# Mutating a minibinder against a DUF3088 protein

The target is a DUF3088 domain-containing protein from Verrucomicrobiota.

Target sequence: MNRDHLYIIKSGFQHEGHGPYYCPGCAEMVGLLEFYPELKEHVEIHWVDFARPRPELVELLGAENQSCPVLVLAAAPANLPSGLIIHSAHGRSFIEGTREIGLYLAHVRGTGRPFPP

Starting binder sequence: GDEIVGEYDASGIEWARELIEEAREELERRGIRSSIKASVLVGKSGAEYIRFLLQLEDEEGRSAPMSIRAPLDDEEKARRNMEDVVELAEELLR

This is the structural model for those sequences.
């Protein structure tokens, strides 16, 4: 794996007979890649269905780690900012959550940062 | 989407306490100071997971907060994931 893998939920899904929906955090990641298209040199997008199980994530990280968006890292990161949690499963490192992924990418790739909450 | 809808302290779970103690001893042998806390997370589906949150610091003061999870009923997976994160911490913190 030579790029980080970003897992994003496909838009237009149904849930409990209602829809179509999209995942707002995933949409934000798509927007980030539109703002900073150079990120695609370092980040590969992987689209998954909303419904669980999400087989790609189950295989890669285990059933307990299926949240999206998630960024699976190509290599162990160095010198990360204090407070940015690195998750680990199946010998892989990953960043969970929209804001957390944005902060990570800003740090390692020099993009703009997520605006404070 | 799937979400955590509940969280409880895991301090009463004997195997989790033993795993924390073992992990902290191994990290200490590698020059890494640690504080490790365990919680039980309850998913929207009703599934339960154990989460370990590791606050790690090397002798030069670098810090690396890390987290692992496993199904609550799968102690062996928790142990394997903890072993993996200890190796990662050494690589990251040197």
């Amino acid at each position: 794996m030579n790029r980080d893998h970003l897992y994003i939920i496909k838009s237009g899904f149904q849930h409990e007979g209602h829809g179509p929906y999209y995942c707002p955090g995933c949409a934000e990641m798509v927007g980030l890649l539109e703002f900073y298209p150079e990120l695609k040199e370092h980040v590969e997008i992987h689209w998954v269905d909303f419904a669980r199980p999400r087989p790609e994530l189950v295989e890669l990280l285990g059933a307990e780690n299926q949240s999206c968006p998630v960024l699976v890292l190509a290599a162990a990161p160095a010198n990360l900012p204090s407070g940015l949690i690195i998750h680990s499963a199946h010998g892989r490192s990953f960043i969970e959550g929209t804001r957390e992924i944005g902060l990570y990418l800003a740090h390692v790739r020099g993009t703009g940062r997520p605006f404070p909450p | 989407g799937d979400e955590i809808v509940g969280e409880y302290d895991a301090s009463g779970i004997e195997w989790a306490r033993e795993l924390i103690e073992e992990a902290r001893e191994e990290l200490e042998r590698r020059g890494i100071r640690s504080s490790i806390k365990a919680s039980v997370l309850v998913g929207k589906s009703g599934a339960e997971y154990i989460r370990f949150l590791l606050q790690l610091e090397d002798e030069e003061g670098r810090s690396a907060p890390m987290s692992i999870r496993a199904p609550l009923d799968d102690e062996e997976k928790a142990r394997r994931n903890m072993e993996d994160v200890v190796e990662l911490a050494e690589e990251l913190l040197r």

None of these binders has been made or assayed; every structure and every effect on binding is a prediction.

## 1. R62Y and M66F

Both mutations fall on the binder's fourth strand, where R62 grazes target N79 and M66 rests against target I86. The mutant comes out far behind in the prediction, so the starting design remains the running best.

No reliable bound arrangement emerges. A rigid phenyl ring may fit against target I86 less easily than flexible methionine, but the tyrosine could also be responsible.

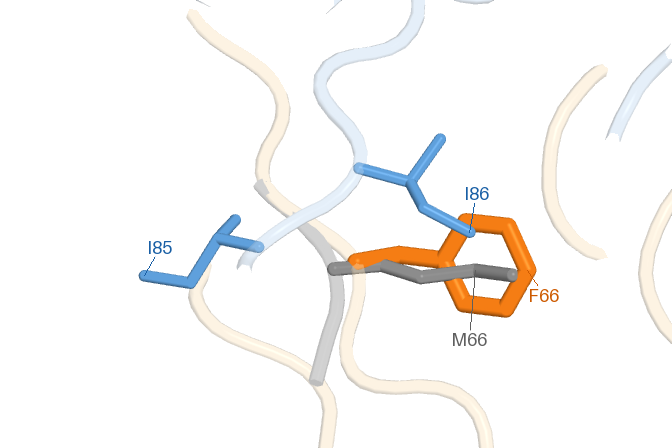
Binder M66F beside target I85 and I86, with the old side chain in gray, the new one in orange and target residues in blue. Throughout, dashed lines are the polar contacts of just the one model drawn; a bond that most other predictions lack is treated as absent in the text.

## 2. S67A and D84Y

Binder S67, on the fourth strand, lies against target H87 and forms backbone hydrogen bonds with target I86 and S88. Binder D84, on the second helix, touches target G91 and hydrogen-bonds to its backbone. In the prediction the mutant comes out about level with the running best, and neither mutation is kept.

Alanine preserves the serine's contacts, as expected for strand pairing through the main chain. Tyrosine keeps the aspartate's contacts and reaches target S88, while binder R69 gains a hydrogen bond to target N65. These additions bring no evident net benefit.

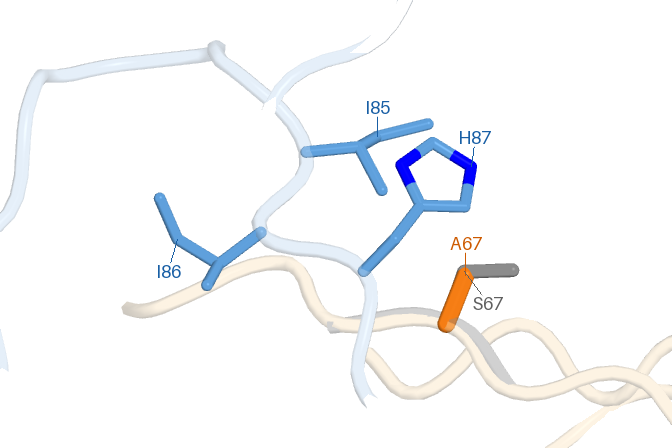
Binder S67A with target I85, I86 and H87.

## 3. D58N and V85A

Binder D58, on the third strand, has no lasting contact with the target, while V85, on the second helix, sits against target S88. This pair comes out ahead in the prediction and becomes part of the running best.

Asparagine likewise makes no lasting contact, and alanine only brushes target S88. Elsewhere, binder P65 now meets target L84, and binder L92 meets target I86. A smaller side chain at 85 may let the helix settle closer, although its effect cannot be separated from that of D58N.

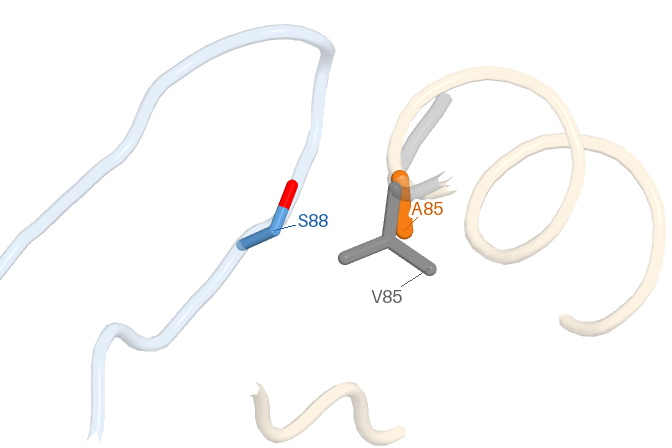
Binder V85A next to target S88.

## 4. P65A and R69E

On the binder's fourth strand, P65 lies against target G83, L84 and I85 and pairs its backbone with target I86. Binder R69 leans on target E64 and forms a salt bridge with target E96. The prediction puts the mutant far behind the running best, and it is dropped.

Alanine keeps the backbone pairing and the contact with target I85, which binder L53 now also touches, but loses target G83 and L84. Glutamate merely skims target E64, N65 and H87. Charge reversal is the likelier cause, since it removes the salt bridge and sets an acid near the target's glutamates.

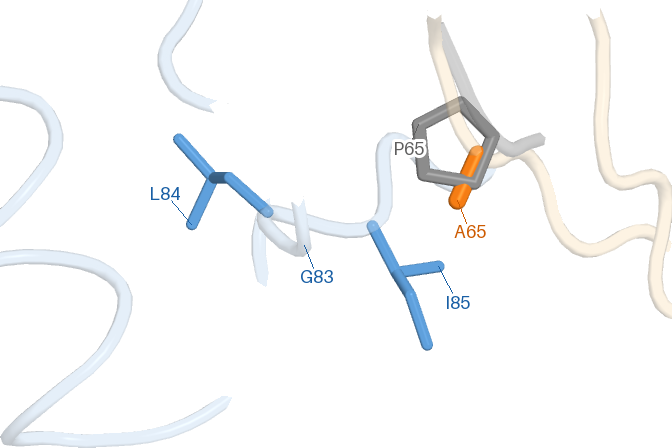
Binder P65A with target G83, L84 and I85.

## 5. G43P and Q55L

Binder G43 is on the second strand and Q55 on the third, and neither steadily touches the target. The mutant comes out far ahead in the prediction, and both mutations are carried forward.

The new residues make no steady target contact either. However, binder D2 now rests on target R52, binder S67 hydrogen-bonds to target H87, and binder R69 hydrogen-bonds to target N65. Proline restricts a backbone that glycine leaves flexible, and leucine can improve hydrophobic packing, so either may steady the binder's fold. That explanation is indirect and uncertain.

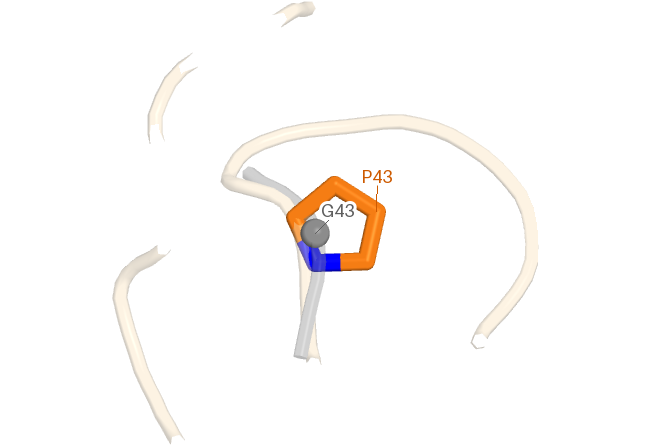
Binder G43P, with no target residue near enough to be drawn.

## 6. A70P and P71D

These neighbors on the binder's fourth strand both meet target E64, A70 faintly and P71 more fully. Together the mutations come out far behind in the prediction, leaving the running best unchanged.

The complex cannot be modelled with confidence. Proline at 70 removes a backbone hydrogen-bond donor and may distort the strand, while aspartate at 71 would bring negative charge toward target E64. Either could account for the result.

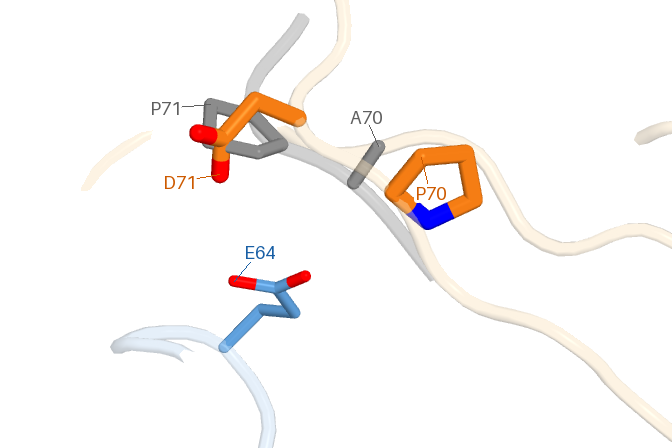
Binder P71D and A70P near target E64.

## 7. K44R and P65E

Binder K44, in a loop, forms a salt bridge with target E16. Binder P65 still touches target G83, L84 and I85 and pairs with the backbone of target I86. Here the mutant comes out ahead in the prediction and takes over as the running best.

Arginine holds no steady target contact. Glutamate retains target I85 and the backbone pairing but gives up target G83 and L84. These losses do not explain the improvement. They do suggest that the same losses at position 65 were tolerable in mutant 4, which strengthens the case against R69E.

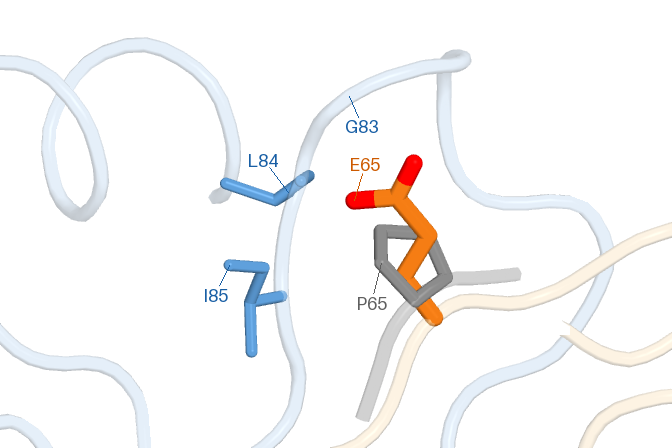
Binder P65E alongside target G83, L84 and I85.

## 8. A70F and K77R

Binder A70 lightly touches target E64. Binder K77, on the second helix, forms a salt bridge with that glutamate and both touches and hydrogen-bonds to target H90. Against the running best, the mutant comes out far behind in the prediction and is set aside.

Phenylalanine gains no new contact. Arginine keeps the salt bridge and hydrogen bond but no longer lies against target H90, and binder N81 parts from target A89. The contact changes are modest for so large an effect; added bulk near target E64 may strain the local fit.

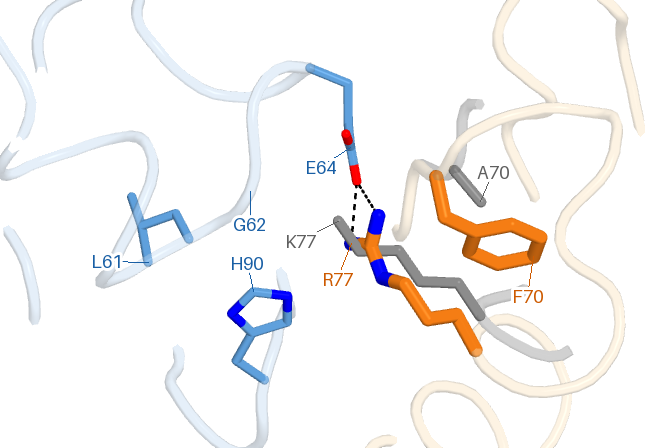
Binder K77R and A70F with target L61, G62, E64 and H90.

## 9. R69W and L92Y

Binder R69 touches target E64, hydrogen-bonds to target N65 and pairs its charge with target E96. Binder L92, on the second helix, nestles against target P77 and I86. The aromatic pair comes out far behind in the prediction and is not retained.

There is no trustworthy bound structure to inspect. Tryptophan cannot supply the salt bridge, and tyrosine may be too large for the nonpolar patch that leucine occupies.

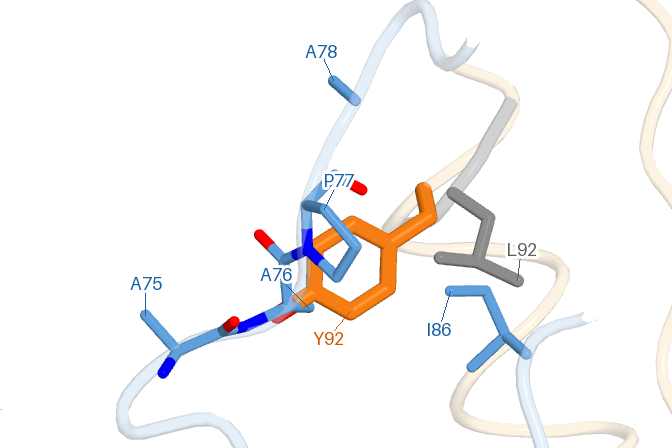
Binder L92Y, laid onto the earlier design's pose, with target A75, A76, P77, A78 and I86.

## 10. I68V and L93F

Binder I68, on the fourth strand, rests against target S88, whereas L93, on the second helix, has no persistent target contact. The prediction leaves this mutant roughly even with the running best, which stays as it is.

Valine, one carbon smaller, only grazes target S88, and phenylalanine finds no steady partner. Close packing at position 68 seems to contribute little.

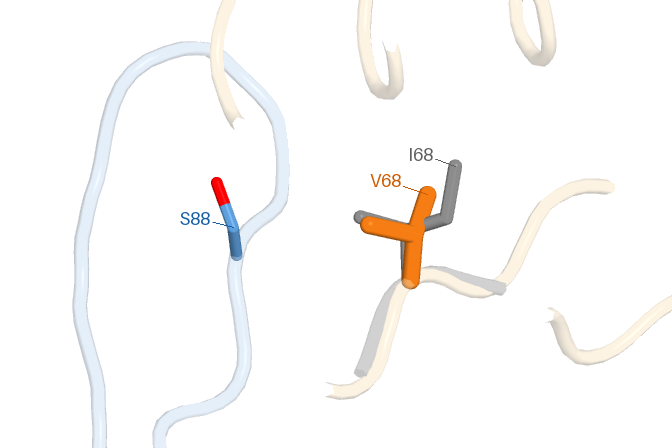
Binder I68V beside target S88.

## 11. R69Q and L92I

The mutations again replace binder R69, which engages target E64, N65 and E96, and binder L92, which covers target P77 and I86. The mutant comes out behind in the prediction, and the running best stands.

Isoleucine preserves the leucine's contacts. Glutamine hydrogen-bonds to target N65 and the backbone of target E64, but the salt bridge disappears, as does the hydrogen bond from binder S67 to target H87. Neutral hydrogen bonds appear to be only a partial substitute for positive charge in this acidic region.

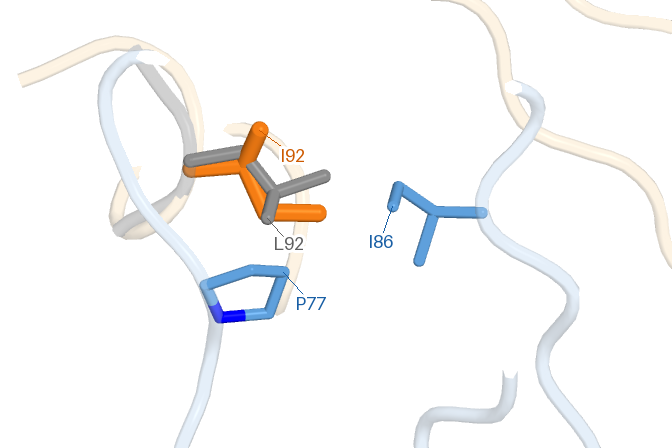
Binder L92I with target P77 and I86.

## 12. S67Y and L88Y

Binder S67 pairs its backbone with target I86 and S88, and it touches and hydrogen-bonds to target H87. Binder L88, on the second helix, sits on target A76. With tyrosine at both positions, the design comes out far behind in the prediction and is discarded.

No dependable binding geometry is found. Alanine was tolerated at 67 in mutant 2, so excess size is a plausible cause: a ring could crowd the paired strands at 67 or push the helix away at 88.

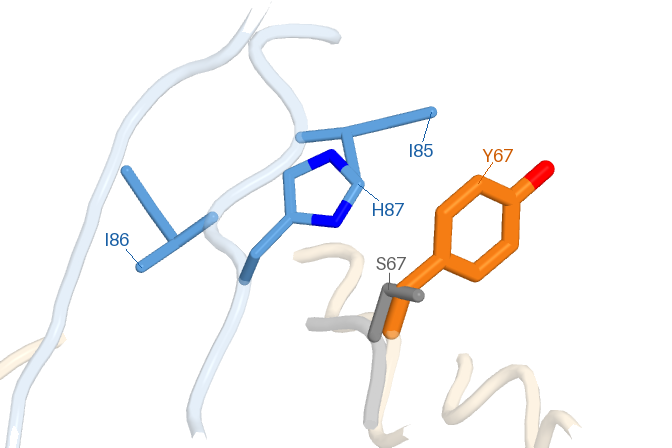
Binder S67Y near target I85, I86 and H87.

## 13. R62K and I68M

On the binder's fourth strand, R62 has a glancing contact with target N79, and I68 lies against target S88. This mutant comes out neither clearly ahead nor behind in the prediction, and it is not adopted.

Lysine brushes target A78, and methionine maintains the contact with target S88. Binder S67 loses its hydrogen bond to target H87, and binder N81 loses touch with target A89. Those interactions therefore look dispensable, and their loss alone probably does not explain mutants 8 and 11.

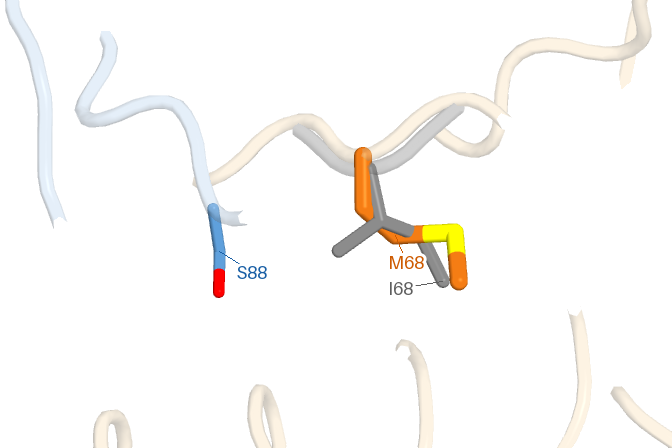
Binder I68M next to target S88.

## 14. D2N and R69G

Binder D2, in a loop, lies against target R52, while binder R69 spans target E64, N65 and E96. In the prediction the mutant comes out far behind, so neither mutation is kept.

Asparagine still touches target R52, but glycine retains only a trace of contact with target E64. Binder P71 also loses that glutamate, and hydrogen bonds vanish between binder S67 and target H87 and between binder K77 and target H90. Removing the arginine probably loosens the surrounding interface, though D2N may contribute.

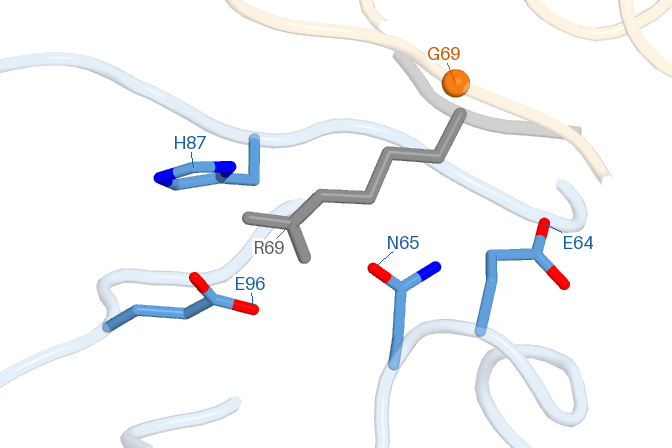
Binder R69G with target E64, N65, H87 and E96.

## 15. D2R and A70Y

Binder D2 contacts target R52, and binder A70 just reaches target E64. The running best holds, as the mutant comes out far behind in the prediction.

The new arginine still touches target R52, placing positive charges close together. Tyrosine makes no more of target E64 than alanine does, and binder I68 separates from target S88. Repulsion is a likely cost, but the result also resembles that of mutant 8, which likewise has a ring at position 70.

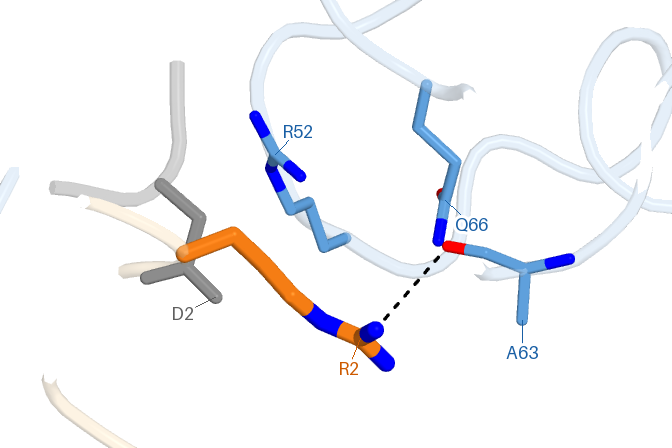
Binder D2R with target R52, A63 and Q66.

## 16. L53M and P71E

Binder L53, on the third strand, skims target I85, and binder P71 rests on target E64. This pair comes out far behind the running best in the prediction and goes no further.

Methionine makes fuller contact with target I85, but glutamate only grazes target A63 and E64, and binder K77 loses its hydrogen bond to target H90. As in mutant 6, an acid replaces proline beside a target glutamate, so repulsion or lost backbone rigidity may be responsible.

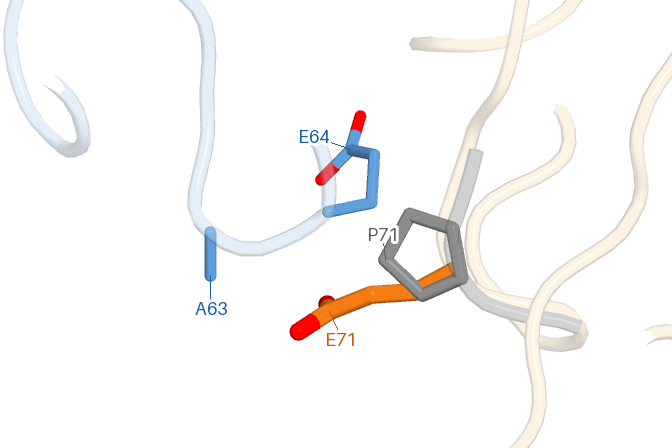
Binder P71E beside target A63 and E64.

## 17. R69L and E91D

Binder R69 touches target E64, hydrogen-bonds to target N65 and forms the salt bridge with target E96. Binder E91, on the second helix, has marginal contact with target A76 and P77. The prediction places the mutant far behind the running best, and it is not carried forward.

Leucine keeps only the contact with target E64, while aspartate settles against target A76. Binder S67 loses its hydrogen bond to target H87, and binder I68 leaves target S88. Nonpolar contact at 69 apparently cannot replace the arginine's charge and hydrogen bonding.

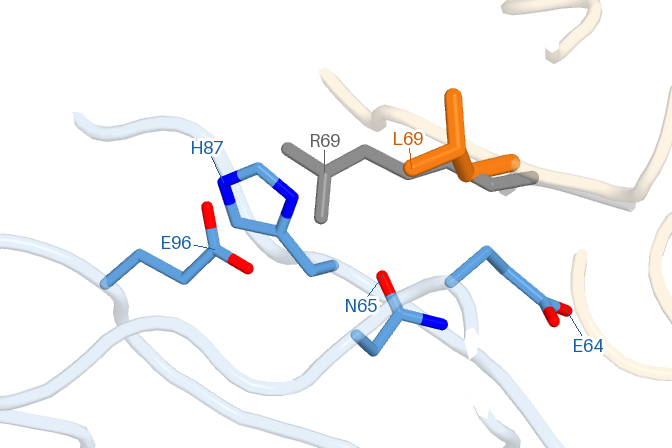
Binder R69L with target E64, N65, H87 and E96.

## What the target wants from a binder

The best design overall is mutant 7, which carries G43P, K44R, Q55L, D58N, P65E and V85A. It comes out far ahead of the starting design in the prediction, and its interface is modelled with confidence.

Final binder sequence: GDEIVGEYDASGIEWARELIEEAREELERRGIRSSIKASVLVPRSGAEYIRFLLLLENEEGRSAEMSIRAPLDDEEKARRNMEDAVELAEELLR

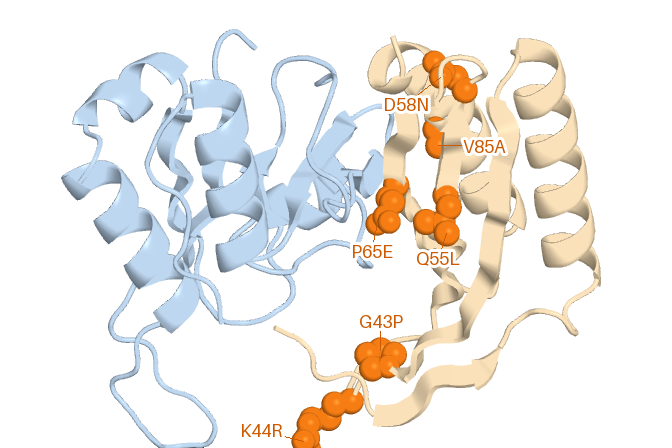
The whole final complex, with the target in pale blue, the binder in pale orange and side chains that differ from the start as orange spheres.

Because mutations come in pairs, preferences at single positions are inferences. The predictions favor a binder strand that pairs with target I86 and S88 through the backbone of positions 65 and 67. A small side chain suits 67, glutamate is accepted at 65, and isoleucine, valine or methionine serves at 68. On the binder's second helix, L88 and L92 supply aliphatic contact with target A76, P77 and I86, while N81 and D84 hydrogen-bond to the backbone of target H90 and G91.

The most consistent preference is for positive charge facing the target's glutamates. Binder R69 pairs with target E96 and binder K77 with target E64, and every mutant lacking R69 falls behind, the one with glutamine least. The predictions also favor retaining binder A70 and P71, keeping alanine at 85 with asparagine at 58, and placing proline at 43 with leucine at 55, which make no steady target contact.

They disfavor acids at binder positions 69 and 71, positive charge beside target R52, and proline at binder position 70. Aromatic rings at binder positions 62, 66, 67, 69, 70, 88 and 92 appear only in mutants predicted to fall far behind.